Side-chain swaps in a nanobody against a bacterial GIY-YIG protein

The starting design is a nanobody (VHH) modelled with all three CDR loops against its target, a bacterial GIY-YIG domain-containing protein. Every structure and binding outcome here comes from computed models of the complex, not from measurement.

Target sequence: MTYYVYIIQSQKNESYYIGTTRNLSDRIERHNQGRSKFTKAKRPWKLVYSKEYPDRSSAMKREYAIKRRKSKDYISKLIEEFSSG

Starting nanobody: QLQLVESGGGLVQAGGSMRLSCAASGSISRYRMGWHRQAPGKQRELVAAILLDVPDYDDSVKGRFTISRDNTKNTVYLQMNSLKVEDTAVYYCARAYYRYGKEYYYWGQGTQVTVSS

Modelled complex:
């Protein structure tokens, strides 16, 4: 079963949020509807990065690894690499 | 080289509908594709974009415009409903890329949309 690690960027202040989901469209729509406490104040959000994982455990490990870096520069490099293909 | 070719523009009455198409010379499936517009004397502005079937919209068009894509045809669409005179602009197809946290674009030639009252 495929899981996604995703990064969304606030169109209000350019901050990032990292998450994991099975359904990108549903999850990001819910963020933009204000249904998540952590993202509601900085709406609207746009999807800027995604990567597939074969199971929830590997996706969550990756999500945590990105968050632990606490580095906007690291996130920017991930997005840059992703956007260039 | 990436080529983006817009089509479907023209003259339409206010309240009407129009569908724009953007044919890409290569795969679009992993890229953030979008539509921007530029009215006379104004800056180019984002209208809608889509990445991995996740759209986002400028507030001025939300509920009236729908972005979609067909990855088998490498084509992005903009369905524009309930058109207003204020929607008059040149519409540009774009493929986004990021560098140093900033969003940049590859642009098409543009297609004129004129909404008459």
């Amino acid at each position: 079963m495929t899981y996604y690690v995703y990064i969304i960027q606030s169109q209000k202040n350019e901050s990032y949020y990292i998450g994991t989901t099975r359904n990108l469209s549903d999850r990001i729509e819910r963020h933009n509807q204000g249904r998540s406490k952590f993202t509601k104040a900085k709406r609207p959000w746009k999807l800027v990065y995604s990567k597939e994982y074969p199971d929830r455990s590997s996706a969550m490990k990756r999500e945590y690894a990105i968050k632990r870096r606490k580095s906007k520069d690291y996130i920017s490099k991930l997005i840059e690499e992703f956007s260039s293909g | 080289q990436l080529q983006l070719v817009e089509s479907g523009g023209g003259l339409v009455q206010a309240g009407g509908s129009m569908r724009l198409s953007c044919a890409a010379s290569g795969s679009i499936s992993r890229y953030r594709m979008g539509w921007h517009r530029q009215a006379p004397g104004k800056q180019r502005e984002l209208v809608a974009a889509i990445l991995l079937d996740v759209p986002d919209y400028d507030d001025s068009v939300k509920g009236r415009f729908t972005i979609s894509r067909d990855n088998t045809k490498n084509t992005v669409y903009l369905q524009m409903n309930s058109l207003k005179v204020e929607d008059t602009a040149v519409y540009y197809c774009a493929r986004a890329y990021y560098r140093y946290g900033k969003e940049y674009y590859y642009w098409g030639q543009g297609t004129q949309v004129t909404v008459s009252s």

Numbering runs sequentially along each chain, with no antibody scheme. In CDR2, L51, L52 and V54 cover a largely nonpolar patch that includes target L24, I28, L47, V48 and F82. In CDR3, Y98 lies against target V48 and I79, and E103 forms a salt bridge with target K46. CDR1 meets the target's C-terminal end through R30 and Y31, and places R32 near target K46. Each trial is compared with the reference, the best design up to that point.

1. What happens when G101F and E103M are made together in CDR3? Predicted affinity decreases sharply. In the reference, G101 just grazes target Q9, Y16 and S76, while E103 pairs with target K46. The variant has no reliable modelled placement. Crowding by the new ring or loss of the charge pair could be responsible, and the starting design remains the reference.

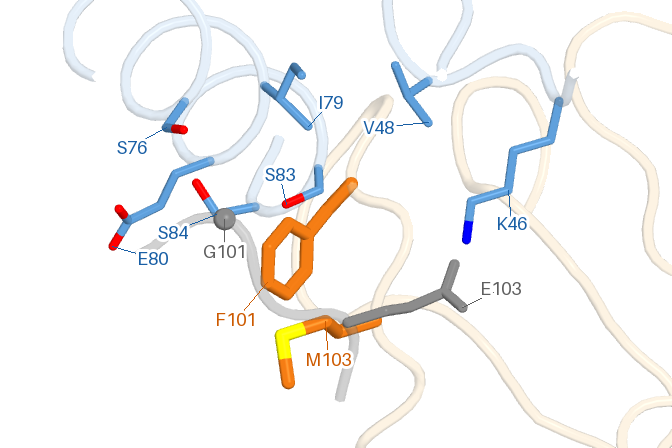
G101F and E103M are overlaid on the reference pose near target K46, S76 and I79, with old side chains gray, new ones orange and target residues blue. Throughout, dashed lines are the polar contacts of just the one model drawn; the discussion ignores those that don't recur across predictions.

2. How does the design fare with Y98S and Y100R? Predicted binding is much weaker. Y98 normally rests on target V48 and I79 and hydrogen-bonds to target K46, whereas Y100 only brushes target E80. No dependable pose emerges. Serine may leave the nonpolar surface uncovered, although the two swaps are not separated.

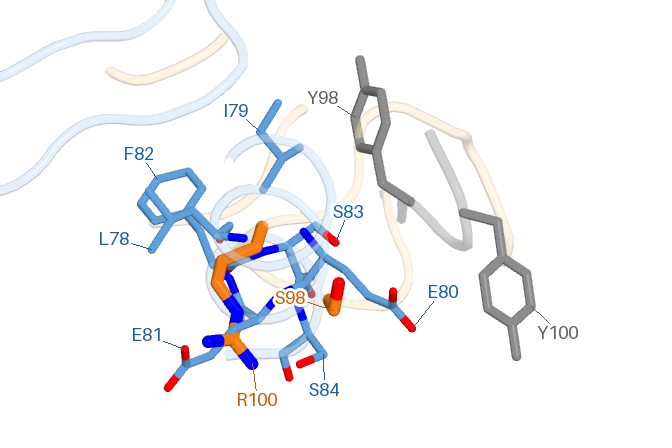
Y98S and Y100R are laid onto the reference pose beside target I79, E80 and S83.

3. What does L51D do in CDR2? It is computed to be highly unfavorable. The leucine sits among target L47, V48 and F82, and with aspartate the nanobody cannot be placed with confidence. Burying a carboxylate among these hydrophobic groups probably strips away its water without offering a polar partner.

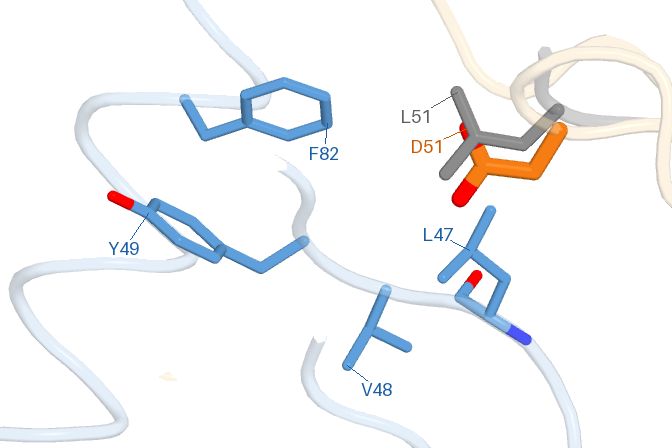
L51D is shown on the reference pose with target L47, V48, Y49 and F82.

4. What about L51F together with R99N? Predicted affinity is far lower. R99 has only a glancing contact with target E80, while L51 occupies the nonpolar patch. The variant's binding position is uncertain. Phenylalanine is hydrophobic, but its rigid ring may fit poorly, and a cost from R99N cannot be excluded.

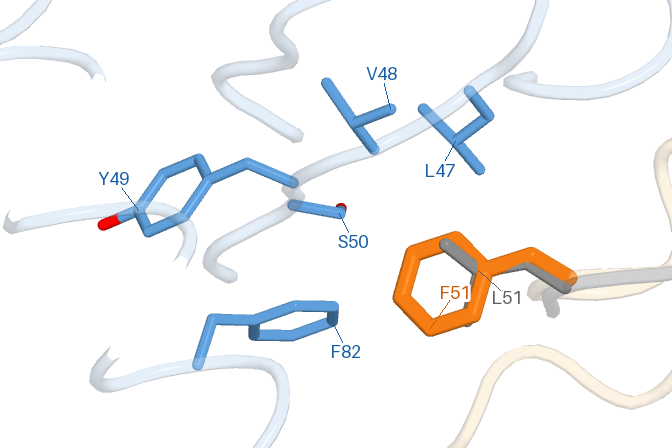
L51F is overlaid on the reference pose near target L47, V48 and F82.

5. How do R32Y and L51M act in combination? Predicted binding becomes far weaker. R32 lies against target K46, so replacing it removes a close pairing of positive charges, yet no convincing complex results. Either a ring suits that spot poorly or methionine disturbs the contact with target L47, V48 and F82; this trial alone cannot tell.

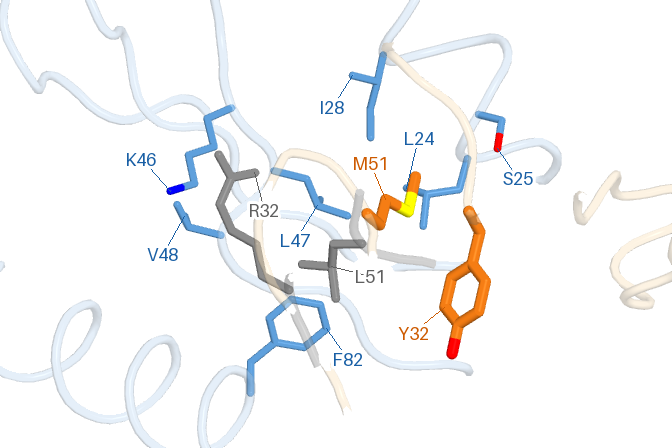
L51M and R32Y appear with target K46, L47, V48 and F82.

6. What follows from V54T and Y98E? Predicted affinity decreases greatly. V54 contacts target L24, S25, I28 and L47, and Y98 covers target V48 and I79. Both swaps bring more polar groups to mostly hydrophobic surfaces, which may explain why the model settles on no clear pose.

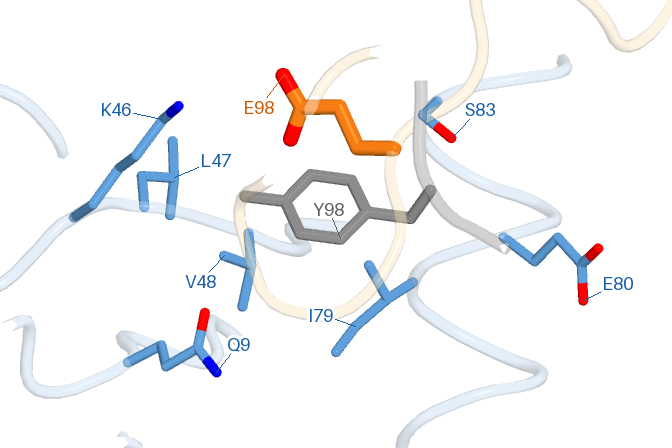
Y98E is shown among target K46, V48, I79 and S83.

7. What does L51M do by itself? Predicted affinity is about unchanged. The flexible, nonpolar methionine keeps the contacts with target L47, V48 and F82 and also reaches target Y49, without a clear benefit. Its tolerance here points to R32Y as the likely problem in trial 5. The starting design is still the reference.

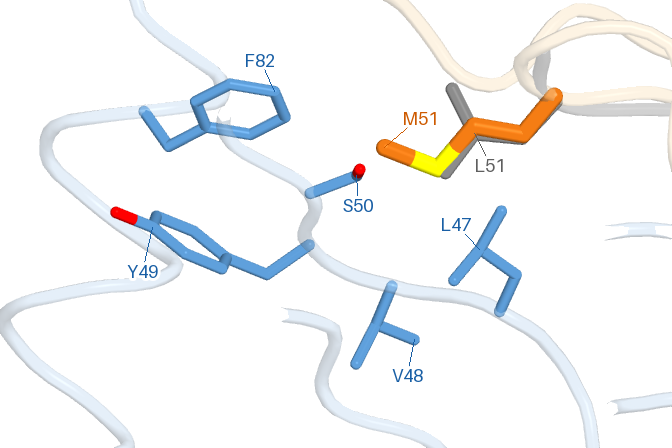
L51M is drawn with target L47, V48, Y49 and F82.

8. What is the effect of R30P, V54Y and Y100H, one in each loop? Predicted affinity is lower. Proline gives up R30's hydrogen bond to the backbone of target G85. Y54 gains a hydrogen bond to target N32 but leaves target L24, and H100 skims target E80 as the tyrosine did. The losses plausibly outweigh the new bond, though no single swap can be blamed.

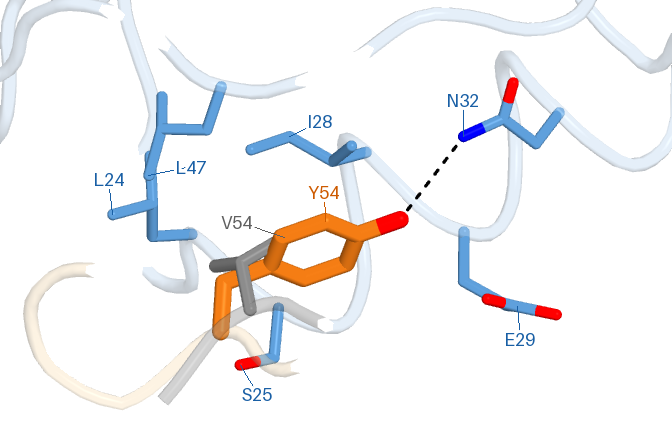
V54Y appears beside target L24, S25, I28, N32 and L47.

9. How does the design respond to L52V, Y98I and Y100S? Predicted affinity increases. V52 keeps target L24 but no longer reaches target L47. I98 retains the backbone hydrogen bond to target S83 while losing the tyrosine's contacts with target K46, V48 and I79, and S100 hardly meets target E80. Elsewhere, R30 and R32 gain hydrogen bonds to the target backbone at F82 and L47, respectively, and D53 loses one to target S25. The swapped residues' own contacts do not explain the gain. All three swaps enter the new reference.

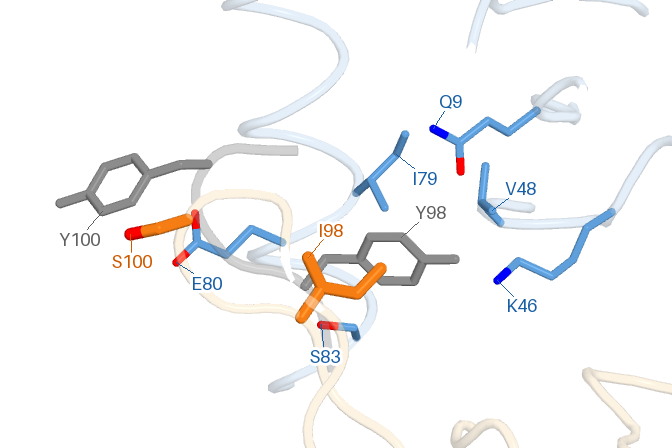
Y98I and Y100S are shown with target K46, V48, I79, E80 and S83.

10. What happens when L51M and P55T are added to this reference? Predicted binding is stronger. M51 again extends to target Y49, while T55, like the proline, has no consistent target contact. Nearby, D53 gains a hydrogen bond to target S25. R32's charge moves away from target K46, and its bond to target L47 is lost. Since L51M alone was neutral earlier, removing proline may help CDR2 settle, but the background has changed too. Both swaps are carried forward.

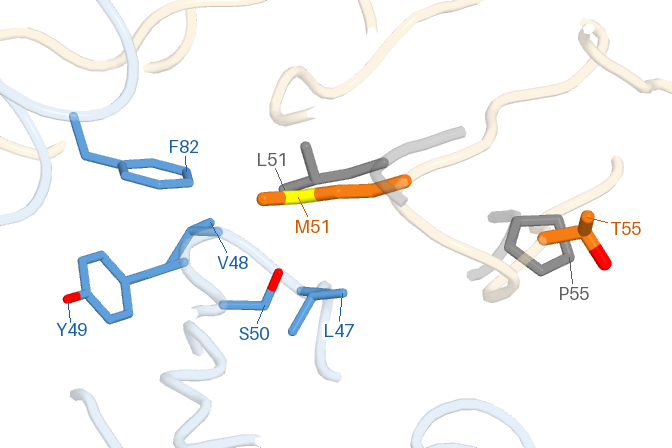
L51M and P55T are drawn with target L47, V48, Y49 and F82.

11. What does G101T do alone? It is computed to be strongly unfavorable. In the current reference, G101 makes a backbone hydrogen bond to target Q9, and the threonine variant has no trustworthy pose. Glycine may allow a close approach or a backbone turn that larger residues resist, which would also fit trial 1.

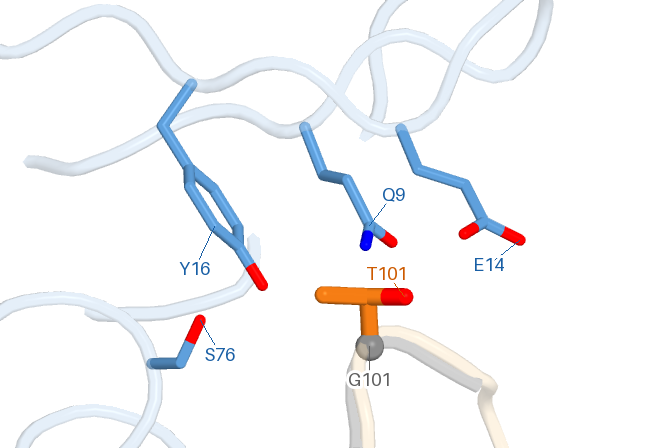
G101T is laid onto the reference pose near target Q9, E14, Y16 and S76.

12. What comes of I98Y, a return to the starting residue? Predicted affinity is higher. By now I98 touches target V48 and I79. Tyrosine keeps those contacts and the backbone hydrogen bond to target S83, and also packs against that serine. The broader ring probably fills the site better, as its earlier bond to target K46 does not return. This suggests that trial 9 gained despite Y98I. Y98 joins the reference.

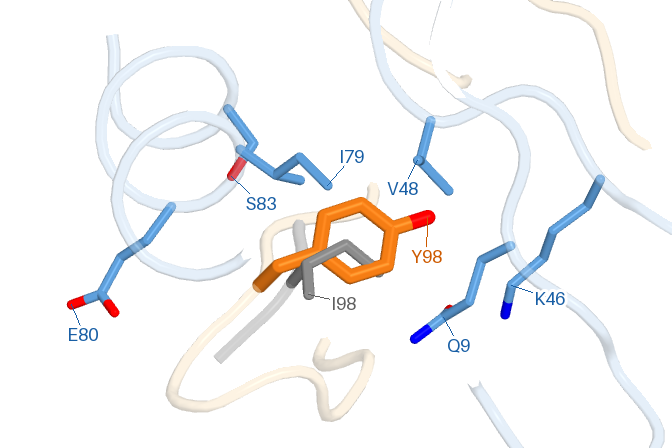
I98Y appears among target V48, I79 and S83.

13. How do Y97N, Y98R and S100T affect the design? Predicted binding is very much weaker. In the reference, both tyrosines lean on target S83, Y98 also covers target V48 and I79, and S100 makes a backbone hydrogen bond to target E80. The variant cannot be positioned reliably. A charge on the nonpolar surface is one plausible cause, though the swaps' effects are entangled.

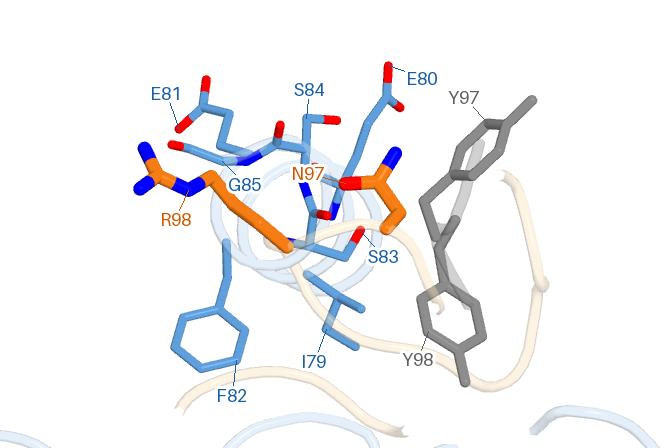
Y98R and Y97N are overlaid on the reference pose by target I79, E80 and S83.

14. What is the result of E103I? Predicted affinity decreases steeply. The salt bridge to target K46 disappears, and isoleucine finds no lasting contact in its place. R32's charge again lies near that lysine, R95 loses its hydrogen bond to the backbone of target S83, and K102 no longer rests on target E14. The glutamate appears to balance a positive cluster and steady CDR3, and it stays.

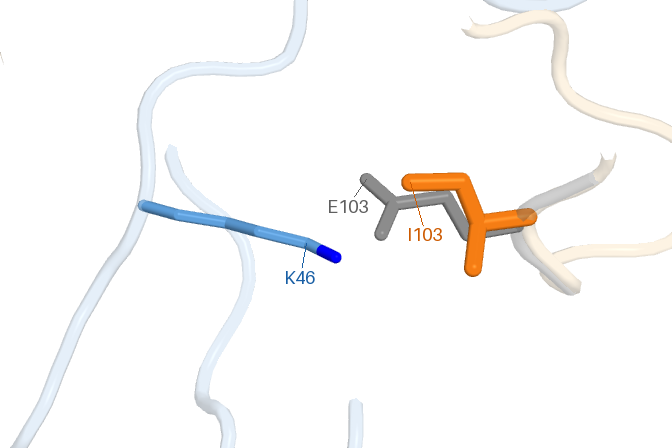
E103I is shown with target K46.

15. How does V54L fare? Predicted affinity is much lower. Leucine still meets target S25, I28 and L47 but loses target L24. Other contacts rearrange: V52 reaches target Y4 and R95 bonds to the backbone of target S84, while S100 loses its bond to target E80. The contacts only partly explain so large a drop, but compact valine seems to match this patch better.

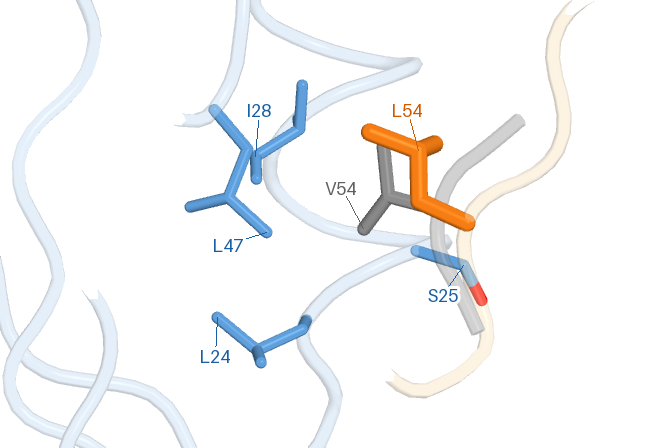
V54L is drawn against target L24, S25, I28 and L47.

16. What do V52L, Y97F and Y98W do together? The set is computed to be unfavorable. L52 still touches target L24, F97 still touches target S83, and W98 keeps the tyrosine's contacts while adding a hydrogen bond to target Q9. These contacts do not account for the decline, and the reference is unchanged.

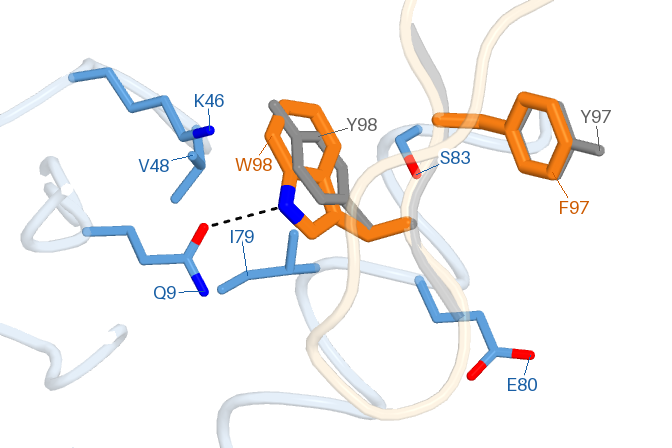
Y98W and Y97F appear with target Q9, V48, I79 and S83.

17. What happens with D53I in CDR2? Predicted binding is far weaker. D53 hydrogen-bonds to both the backbone and the side chain of target S25, which an isoleucine side chain cannot do. I53 makes no stable contact, the nanobody shifts, and V54 also loses touch with target S25. The aspartate likely holds the loop in register at the edge of the nonpolar patch.

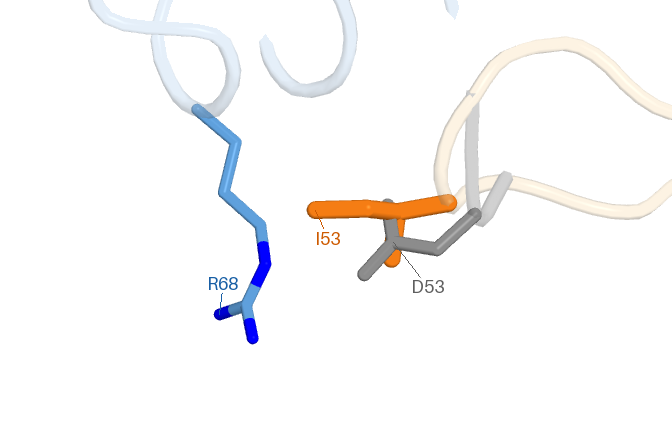
D53I is shown with target R68, with the reference nanobody laid onto the variant's pose.

18. What does R32W do in CDR1? Predicted affinity decreases by a large margin. R32 rests against target K46, and with tryptophan there is no well-defined pose. Together with trial 5, this suggests that the spot accepts a slender, flexible side chain more readily than an aromatic ring, despite the neighboring positive charge.

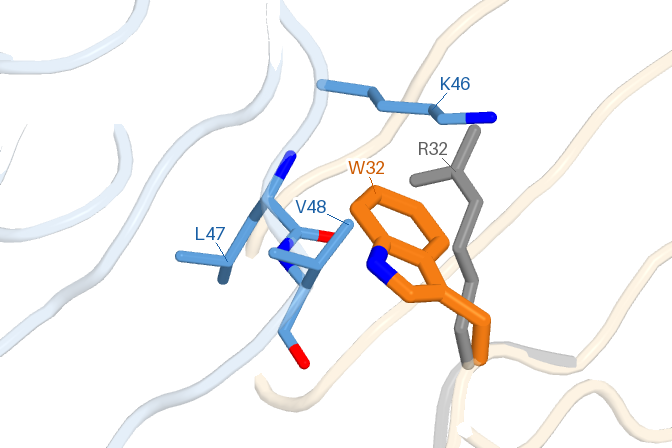
R32W is laid onto the reference pose beside target K46, L47 and V48.

The best design overall is the one from trial 12. It carries L51M, L52V, P55T and Y100S, its interface is modelled with confidence, and its predicted affinity is far higher than that of the start.

Final nanobody: QLQLVESGGGLVQAGGSMRLSCAASGSISRYRMGWHRQAPGKQRELVAAIMVDVTDYDDSVKGRFTISRDNTKNTVYLQMNSLKVEDTAVYYCARAYYRSGKEYYYWGQGTQVTVSS

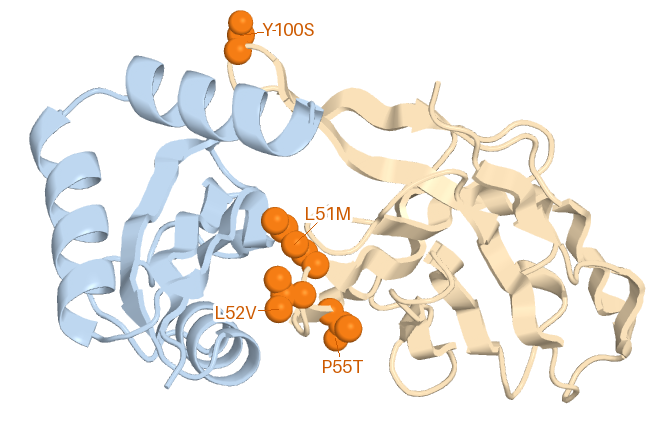
The whole final complex is shown with the target pale blue, the nanobody pale orange and the side chains changed by L51M, L52V, P55T and Y100S as orange spheres.

Against this target, the predictions favor closely fitted nonpolar contacts at the center of the interface. That means methionine or leucine at binder position 51 against target L47, V48 and F82, valine at 54 against target L24 and I28, and tyrosine at 98 over target V48 and I79. Binder V52, T55 and S100 belong to favorable combinations, though none is tested alone.

Around that center, they favor specific polar partners: binder D53 for target S25 and binder E103 for target K46, with R32 kept alongside and glycine at 101 next to target Q9. In the final model, binder R30 and R95 also hydrogen-bond to the target's C-terminal backbone, and binder K102 pairs with target E14. The predictions argue against charge at binder position 51 and probably 98, larger side chains at 54 or 101, aromatic rings at 32, and hydrophobic replacements for the acids at 53 and 103.